Tuning a nanobody against a Geomonas hemerythrin-like protein

The starting design is a nanobody that sits against the helices of its target, a hemerythrin-like domain-containing protein from Geomonas. All structures and binding outcomes here are computed, and none comes from an assay.

Target sequence: MSVIEWNDSYAVGLPEIDEHHRHLLSLFDKTYQLFLEKKHRSELEEVIDELINYATYHFAVEERLMAEYRYPQRSAHQQLHASFIDRITTQQLDFYSGRTTLALELVVMLRDWILNHILEADRAFAVQIHACEPAPAEETESNQAVGVVITL

Starting nanobody: EVQLQASGGGFVQPGGSLRLSCAASGYISGFWIIGWFRQAPGKEREFVSAISTSYKGTTYYADSVKGRFTISRDNSKNTVYLQMNSLRAEDTATYYCAPAYYFSGEIRPITSFYWGQGTQVTVSS

A model of the two together, with the target as the first chain:
């Protein structure tokens, strides 16, 4: 049984970001299903790695878009992303080292965090984009990406 | 912004070895996958190898390079290495490193990042 399903009310109105959100929720649901099925911990570790990896990809895309639109709350939003990564990395390290088992409460808390992020922070960004002047009309065809700056 | 710079290419005879380096400048956060991709003239870029920056450090290899290439990382130097052994003429290409993500059984590059110039590997008799 799915613990979370995409709801159209979750859409923030940015198609690429909405697609990322759909996939994050599906990876979370897969994590939950493997937890319920009591699958071998290596399978759970793999899905958690995939979820975190996709989240960092999504965050990078989002932060680049925020820079493009000169979103005033970009730094605060980046801190929300960093905080999420820090929390789940800490839990992942404890899980991998055997200091704890992944508890249902942790899984639900991560679900709620992801949904709150979508419904509050990412929605606020989407609203601001619709109010702001869009990015330059034409991006170059060359792959001149400066890259997303990632702080250690 | 992360910037990844590939280096270590060169000219080598078939059967030879080279070691490529992918040095990160700027900052890296989270659980990125760093991948090597290559492009020969007139061909599309193809996946070569990747390594996860997670605690487990999972490695990935294209079938064409398994057993010949080894990917590794040195977190203290923010660098990923690709050791290429038993090189063949078909390994001739420009090699790029890029951040990547896993999706549906595939390693895909994050195309919004600039790939840079890459490093040329030429295997010629």
């Amino acid at each position: 049984m799915s613990v979370i399903e995409w709801n159209d009310s979750y859409a923030v109105g940015l198609p690429e970001i909405d697609e990322h959100h759909r996939h994050l929720l599906s990876l979370f649901d897969k994590t939950y299903q493997l937890f319920l099925e009591k699958k071998h911990r290596s399978e759970l570790e793999e899905v958690i790695d995939e979820l975190i990896n996709y989240a960092t990809y999504h965050f990078a895309v989002e932060e680049r878009l925020m820079a493009e639109y000169r979103y005033p709350q970009r730094s605060a939003h980046q801190q929300l992303h960093a905080s999420f990564i820090d929390r789940i990395t800490t839990q992942q390290l404890d899980f991998y080292s055997g200091r704890t088992t992944l508890a249902l409460e942790l899984v639900v808390m991560l679900r709620d965090w992801i949904l709150n992020h979508i419904l509050e922070a990412d929605r606020a960004f989407a609203v601001q984009i619709h109010a702001c002047e869009p990015a330059p009309a034409e991006e170059t065809e060359s792959n001149q990406a400066v890259g997303v700056v990632i702080t250690l | 912004e992360v910037q990844l710079q590939a280096s270590g290419g060169g000219f080598v005879q078939p059967g030879g070895s080279l070691r490529l380096s992918c040095a990160a400048s700027g900052y890296i956060s989270g659980f990125w996958i760093i991948g090597w991709f290559r492009q020969a003239p007139g061909k599309e870029r193809e996946f070569v190898s990747a390594i996860s920056t997670s605690y487990k450090g999972t490695t990935y290899y294209a079938d064409s390079v398994k057993g010949r290439f080894t990917i590794s990382r040195d977190n203290s130097k923010n660098t990923v290495y690709l050791q290429m052994n038993s090189l063949r003429a078909e390994d001739t290409a420009t090699y790029y490193c890029a951040p990547a993500y896993y999706f549906s059984g595939e390693i895909r590059p994050i195309t919004s990042f600039y790939w840079g110039q890459g490093t040329q590997v030429t295997v010629s008799s």

Residues are numbered sequentially along each chain. In the binder's CDR1 loop, F31, W32 and I33 gather around target I52, N53 and T56. In CDR2, Y55 rests on target L93 and Y96, while K56 forms a salt bridge with target E45. In CDR3, Y101, Y102, F103 and I110 cover target H23, E50, Y54 and Y57. Backbone hydrogen bonds tie CDR1 and CDR3 to target N53, and the target's C-terminal tail also lies against the binder.

1. The first mutant, Y114→V, replaces a CDR3 tyrosine that grazes target G147. For this substitution, predicted binding is lower. Valine finds no lasting contact, the binder shifts, and its W32 loses target I150. The tyrosine may help position the binder against the tail.

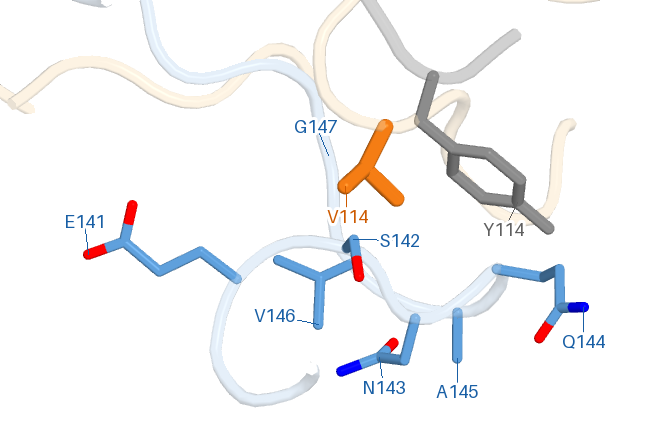
Y114→V beside target E141 through G147, with the old side chain gray, the new one orange and target residues blue. These views use one predicted model apiece and draw its polar contacts as dashes; the text counts only contacts that most of the models share.

2. S54→E puts an acid in CDR2, where serine just brushes target D49. Predicted binding goes down sharply. The mutant has no reliable placement on the target, so crowding or repulsion from D49 is only a possible explanation.

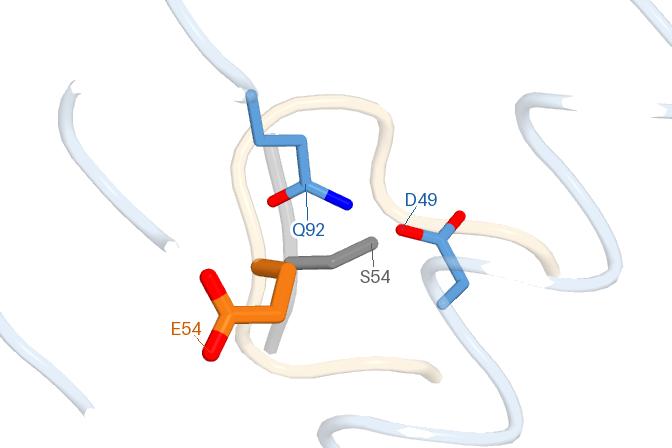
S54→E laid onto the earlier design's pose, with target D49 and Q92.

3. W32→Y changes the CDR1 tryptophan lying against target T56 and I150. Introducing it greatly lowers the binder's predicted affinity. No dependable pose emerges, which suggests that a smaller aromatic ring cannot stand in for the broad indole.

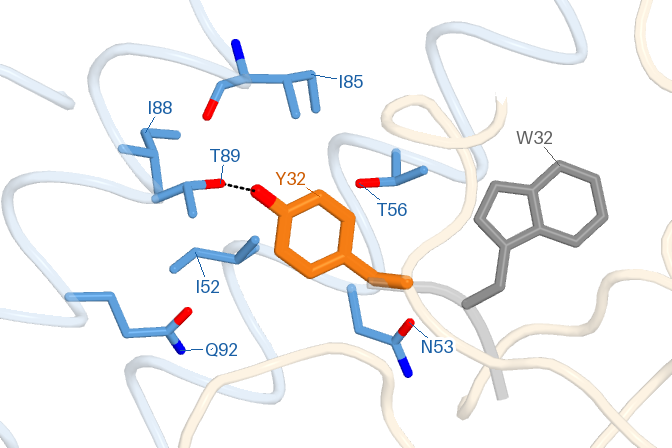
W32→Y with target residues including I52, N53, T56 and I85.

4. I110→V shortens a CDR3 side chain that leans on target Y57. What this produces is weaker predicted binding. Valine still reaches Y57, but the pose moves, and binder E1, F31 and W32 lose target V149, Q92 and I150, respectively. Bulk here probably helps seat the binder.

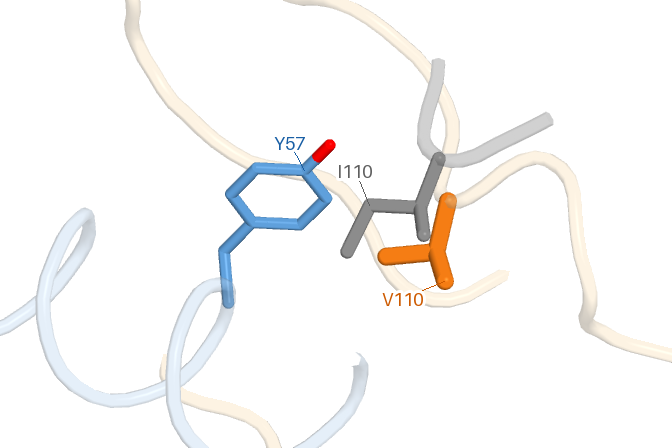
I110→V beside target Y57.

5. Y101→K exchanges the CDR3 ring nestled against target Y54 and Y57 for a flexible, charged chain. For this mutant, computed binding is far lower. Its pose is uncertain, but lysine plausibly makes a poor partner for those aromatic rings.

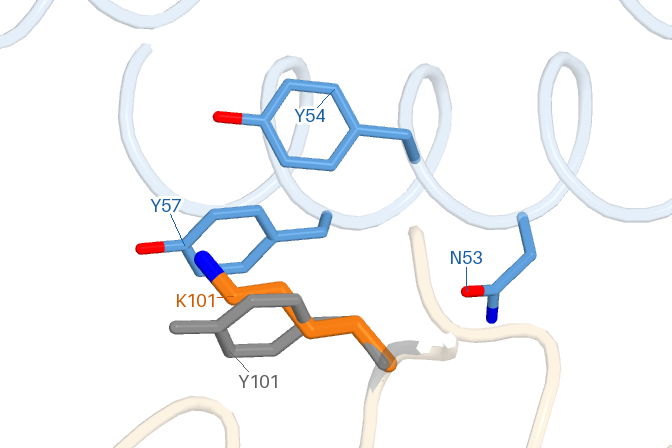
Y101→K laid onto the earlier design's pose, with target N53, Y54 and Y57.

6. Y101→T tries a small, neutral residue in place of the same ring on target Y54 and Y57. Predicted binding falls steeply, again without a trustworthy pose. Since both replacements fare badly, losing the ring is a likelier cause than charge alone.

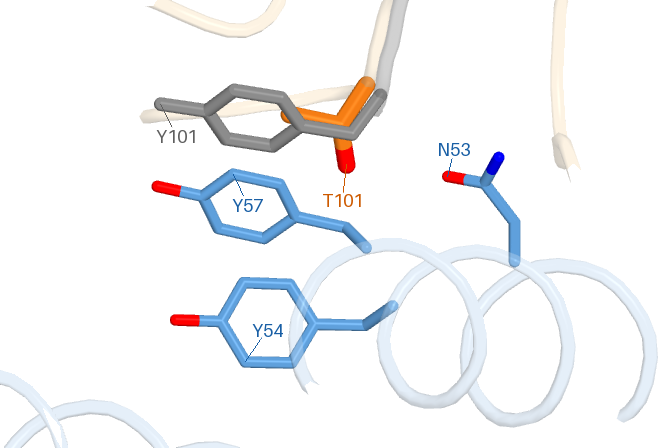
Y101→T laid onto the earlier design's pose, with target N53, Y54 and Y57.

7. S54→R brings a positive charge to the serine position that skims target D49. Introducing arginine lowers predicted affinity, though less severely than glutamate does. No convincing pose appears, so simply offering D49 an opposite charge seems insufficient.

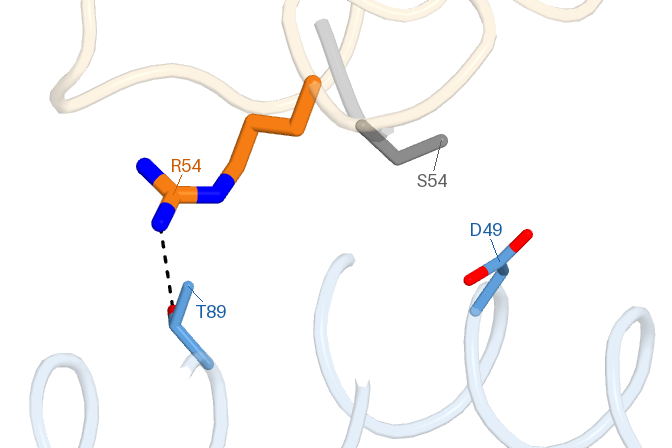
S54→R with target D49 and T89.

8. S54→I replaces that serine near target D49 with a branched hydrophobic residue. The result is much weaker predicted binding and an unresolved pose. Acidic, basic and nonpolar replacements all lose ground, suggesting that serine's small size matters.

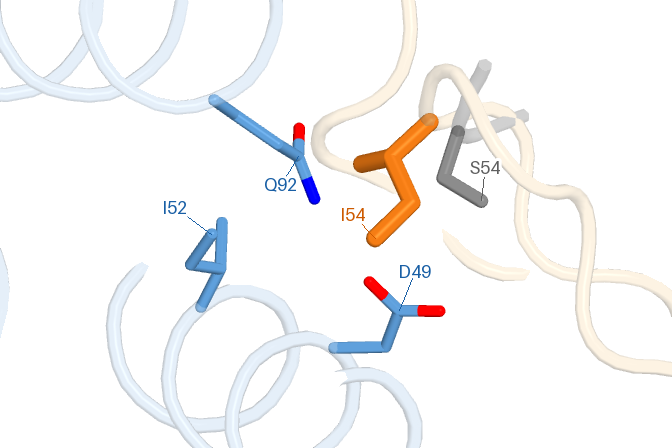
S54→I with target D49, I52 and Q92.

9. I110→Y places an aromatic ring where isoleucine meets target Y57. For this mutant, predicted binding is higher, and it becomes the best design so far. Tyrosine keeps Y57 and adds target A60, while the pose adjusts and binder E1 leaves target V149. Wider coverage of the helix probably outweighs that loss.

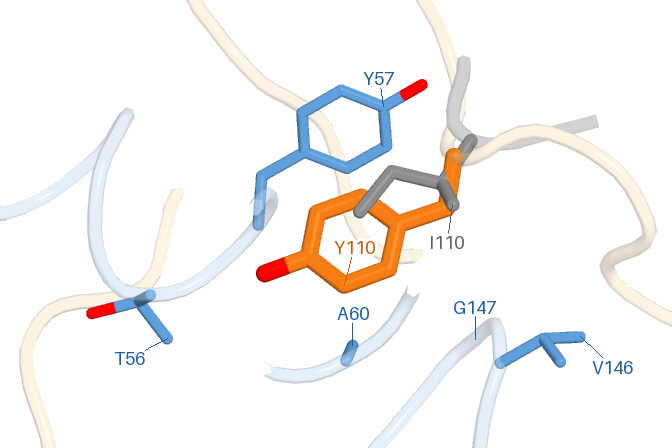
I110→Y with target T56, Y57, A60, V146 and G147.

10. F31→Y adds a hydroxyl to a CDR1 ring that, in the best design so far, rests on target I52. Predicted binding goes up, and the substitution is kept alongside I110→Y. In a shifted pose, Y31 contacts target D49, I52 and N53, makes backbone hydrogen bonds with N53 and T56, and hydrogen-bonds to Q92. Binder S112 also gains a hydrogen bond to target R64, so the benefit may reflect a broader reseating.

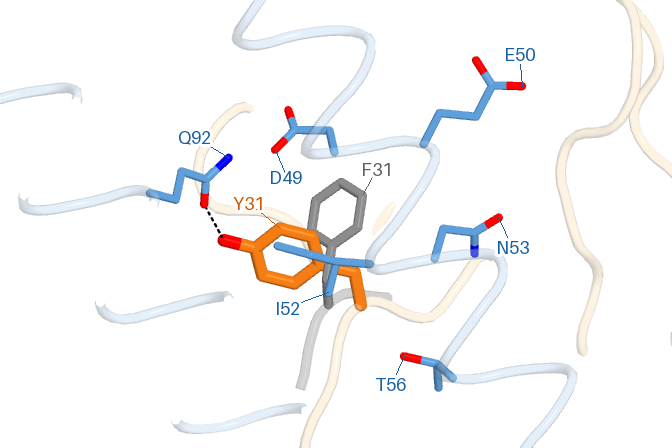
F31→Y with target residues including D49, I52, N53, T56 and Q92.

11. Y110→E substitutes an acid for the CDR3 ring, which now lies on target Y57. Introducing it reduces modelled affinity, so tyrosine stays. Glutamate still touches Y57 as the binder moves, but a narrow, charged chain presumably covers this surface less well.

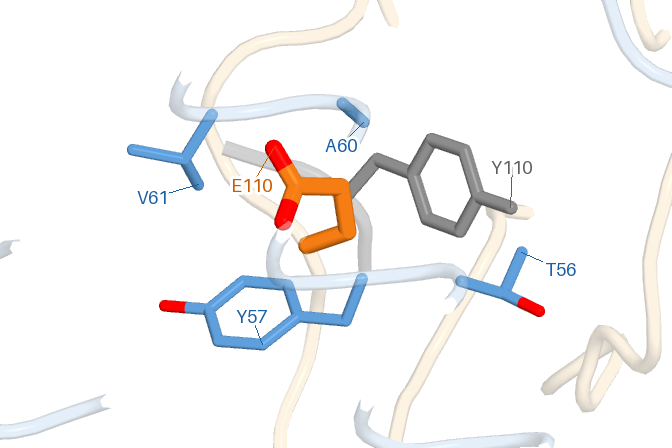
Y110→E with target T56, Y57, A60 and V61.

12. Y55→P alters a CDR2 tyrosine that by now only grazes target E45. What it produces is tighter predicted binding, and proline joins the best design so far. P55 settles against target L93 and Y96, although binder Y31 loses its hydrogen bond to target Q92. The compact ring may fit this hydrophobic patch while stiffening the loop.

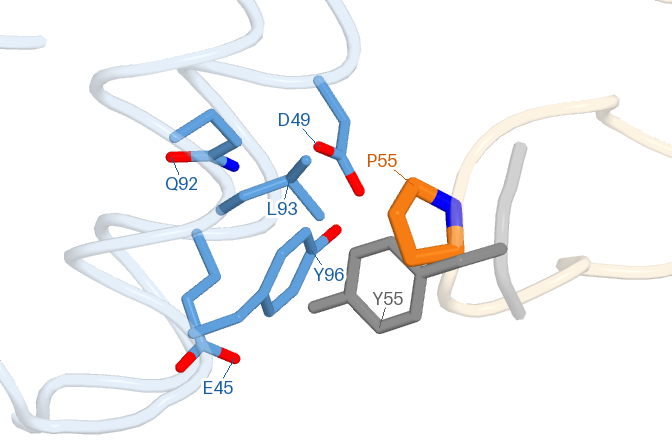
Y55→P with target E45, D49, Q92, L93 and Y96.

13. G30→S adds a side chain in CDR1, where glycine lightly touches target T56 and I85. For this mutant, computed binding is lower. Serine holds no stable contact. Binder Y31 regains its bond to target Q92 but loses packing against D49 and N53, and binder W32 leaves target T56. Glycine may permit a loop shape that seats both neighbors.

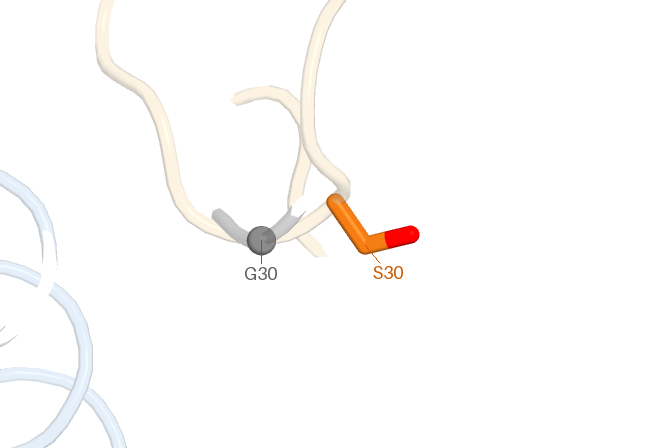
G30→S with the old binder laid onto the new pose and no target residue close enough to draw.

14. S104→N enlarges a CDR3 residue in glancing contact with target H23 and E50. Predicted binding stays about the same, and serine is retained. The pose shifts, but asparagine makes the same faint contacts, suggesting that this position contributes little.

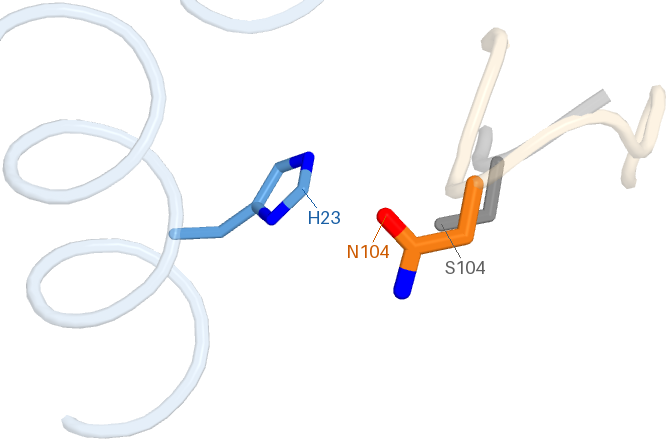
S104→N beside target H23.

15. T111→Y replaces a CDR3 threonine that hydrogen-bonds to target E16 and Y57. Introducing the ring lowers expected affinity. Tyrosine merely brushes target E16, Y57 and R64, and the returning bond between binder Y31 and target Q92 does not compensate. Threonine's short reach probably places its hydroxyl where tyrosine's cannot go.

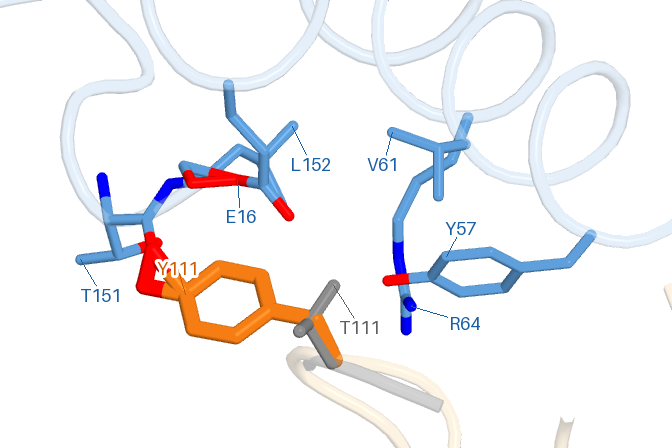
T111→Y with target residues including E16, Y57, V61 and R64.

16. Y110→F removes the hydroxyl from the ring now covering target Y57 and A60. The result is essentially unaltered predicted binding, so tyrosine remains. Phenylalanine keeps both contacts despite a shift in pose, which points to the ring as the useful part.

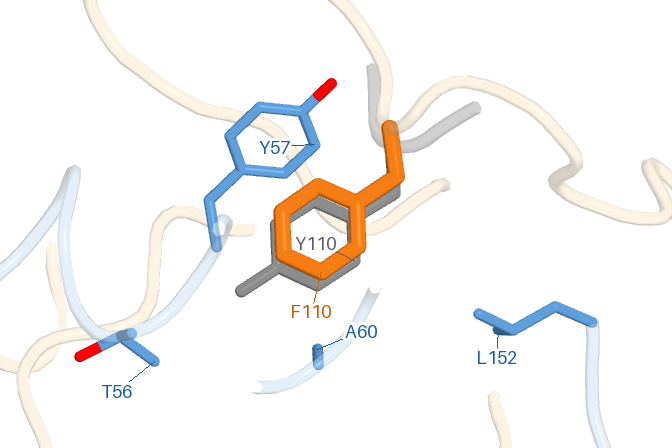
Y110→F with target T56, Y57, A60 and L152.

17. F103→Y adds a hydroxyl to the CDR3 ring against target H23. For this mutant, predicted binding is roughly steady, and phenylalanine stays. The pose moves and tyrosine touches target Y54 as well as H23. The contacts do not explain why this brings no gain.

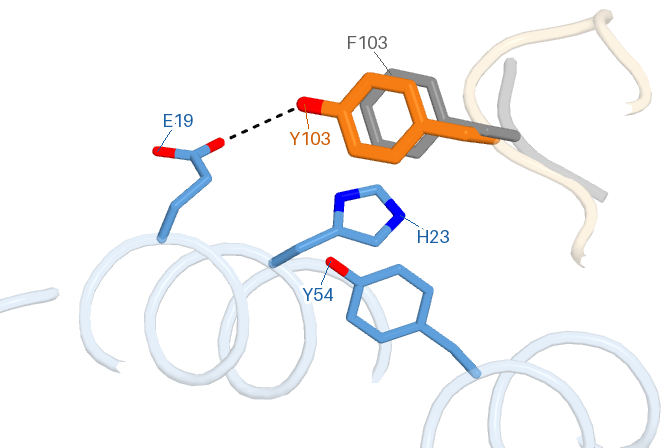
F103→Y with target E19, H23 and Y54.

The best design overall is F31→Y + Y55→P + I110→Y. It is predicted to bind far better than the starting nanobody, and its interface is modelled with confidence.

Final nanobody: EVQLQASGGGFVQPGGSLRLSCAASGYISGYWIIGWFRQAPGKEREFVSAISTSPKGTTYYADSVKGRFTISRDNSKNTVYLQMNSLRAEDTATYYCAPAYYFSGEIRPYTSFYWGQGTQVTVSS

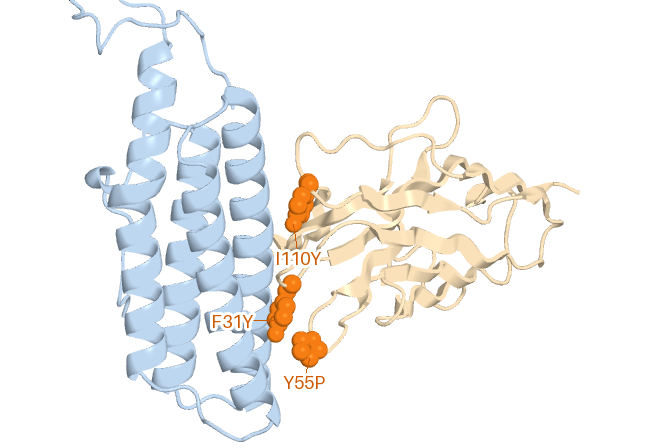
The whole final complex, with the target pale blue, the binder pale orange and the side chains that differ from the start as orange spheres.

Against this target, the predictions favor aromatic side chains along the helix running from target D49 to A60. In the binder, that means tyrosine at 31 near target I52 and N53, tryptophan at 32 on target T56, tyrosine at 101 on target Y54 and Y57, and tyrosine or phenylalanine at 110 across target Y57 and A60.

Around that center, they favor proline at binder position 55 against target L93 and Y96, and threonine at 111 for hydrogen bonds to target E16 and Y57. Binder I33, Y102 and the salt bridge from K56 to target E45 also persist, though no mutant tests them.

The predictions argue against enlarging binder G30, S54 or T111, shrinking W32, or removing the rings at 101, 110 and 114. An added contact is not enough by itself: the hydrogen bond from binder Y31 to target Q92 appears in both better and worse mutants, so each substitution is best judged by how the whole interface responds.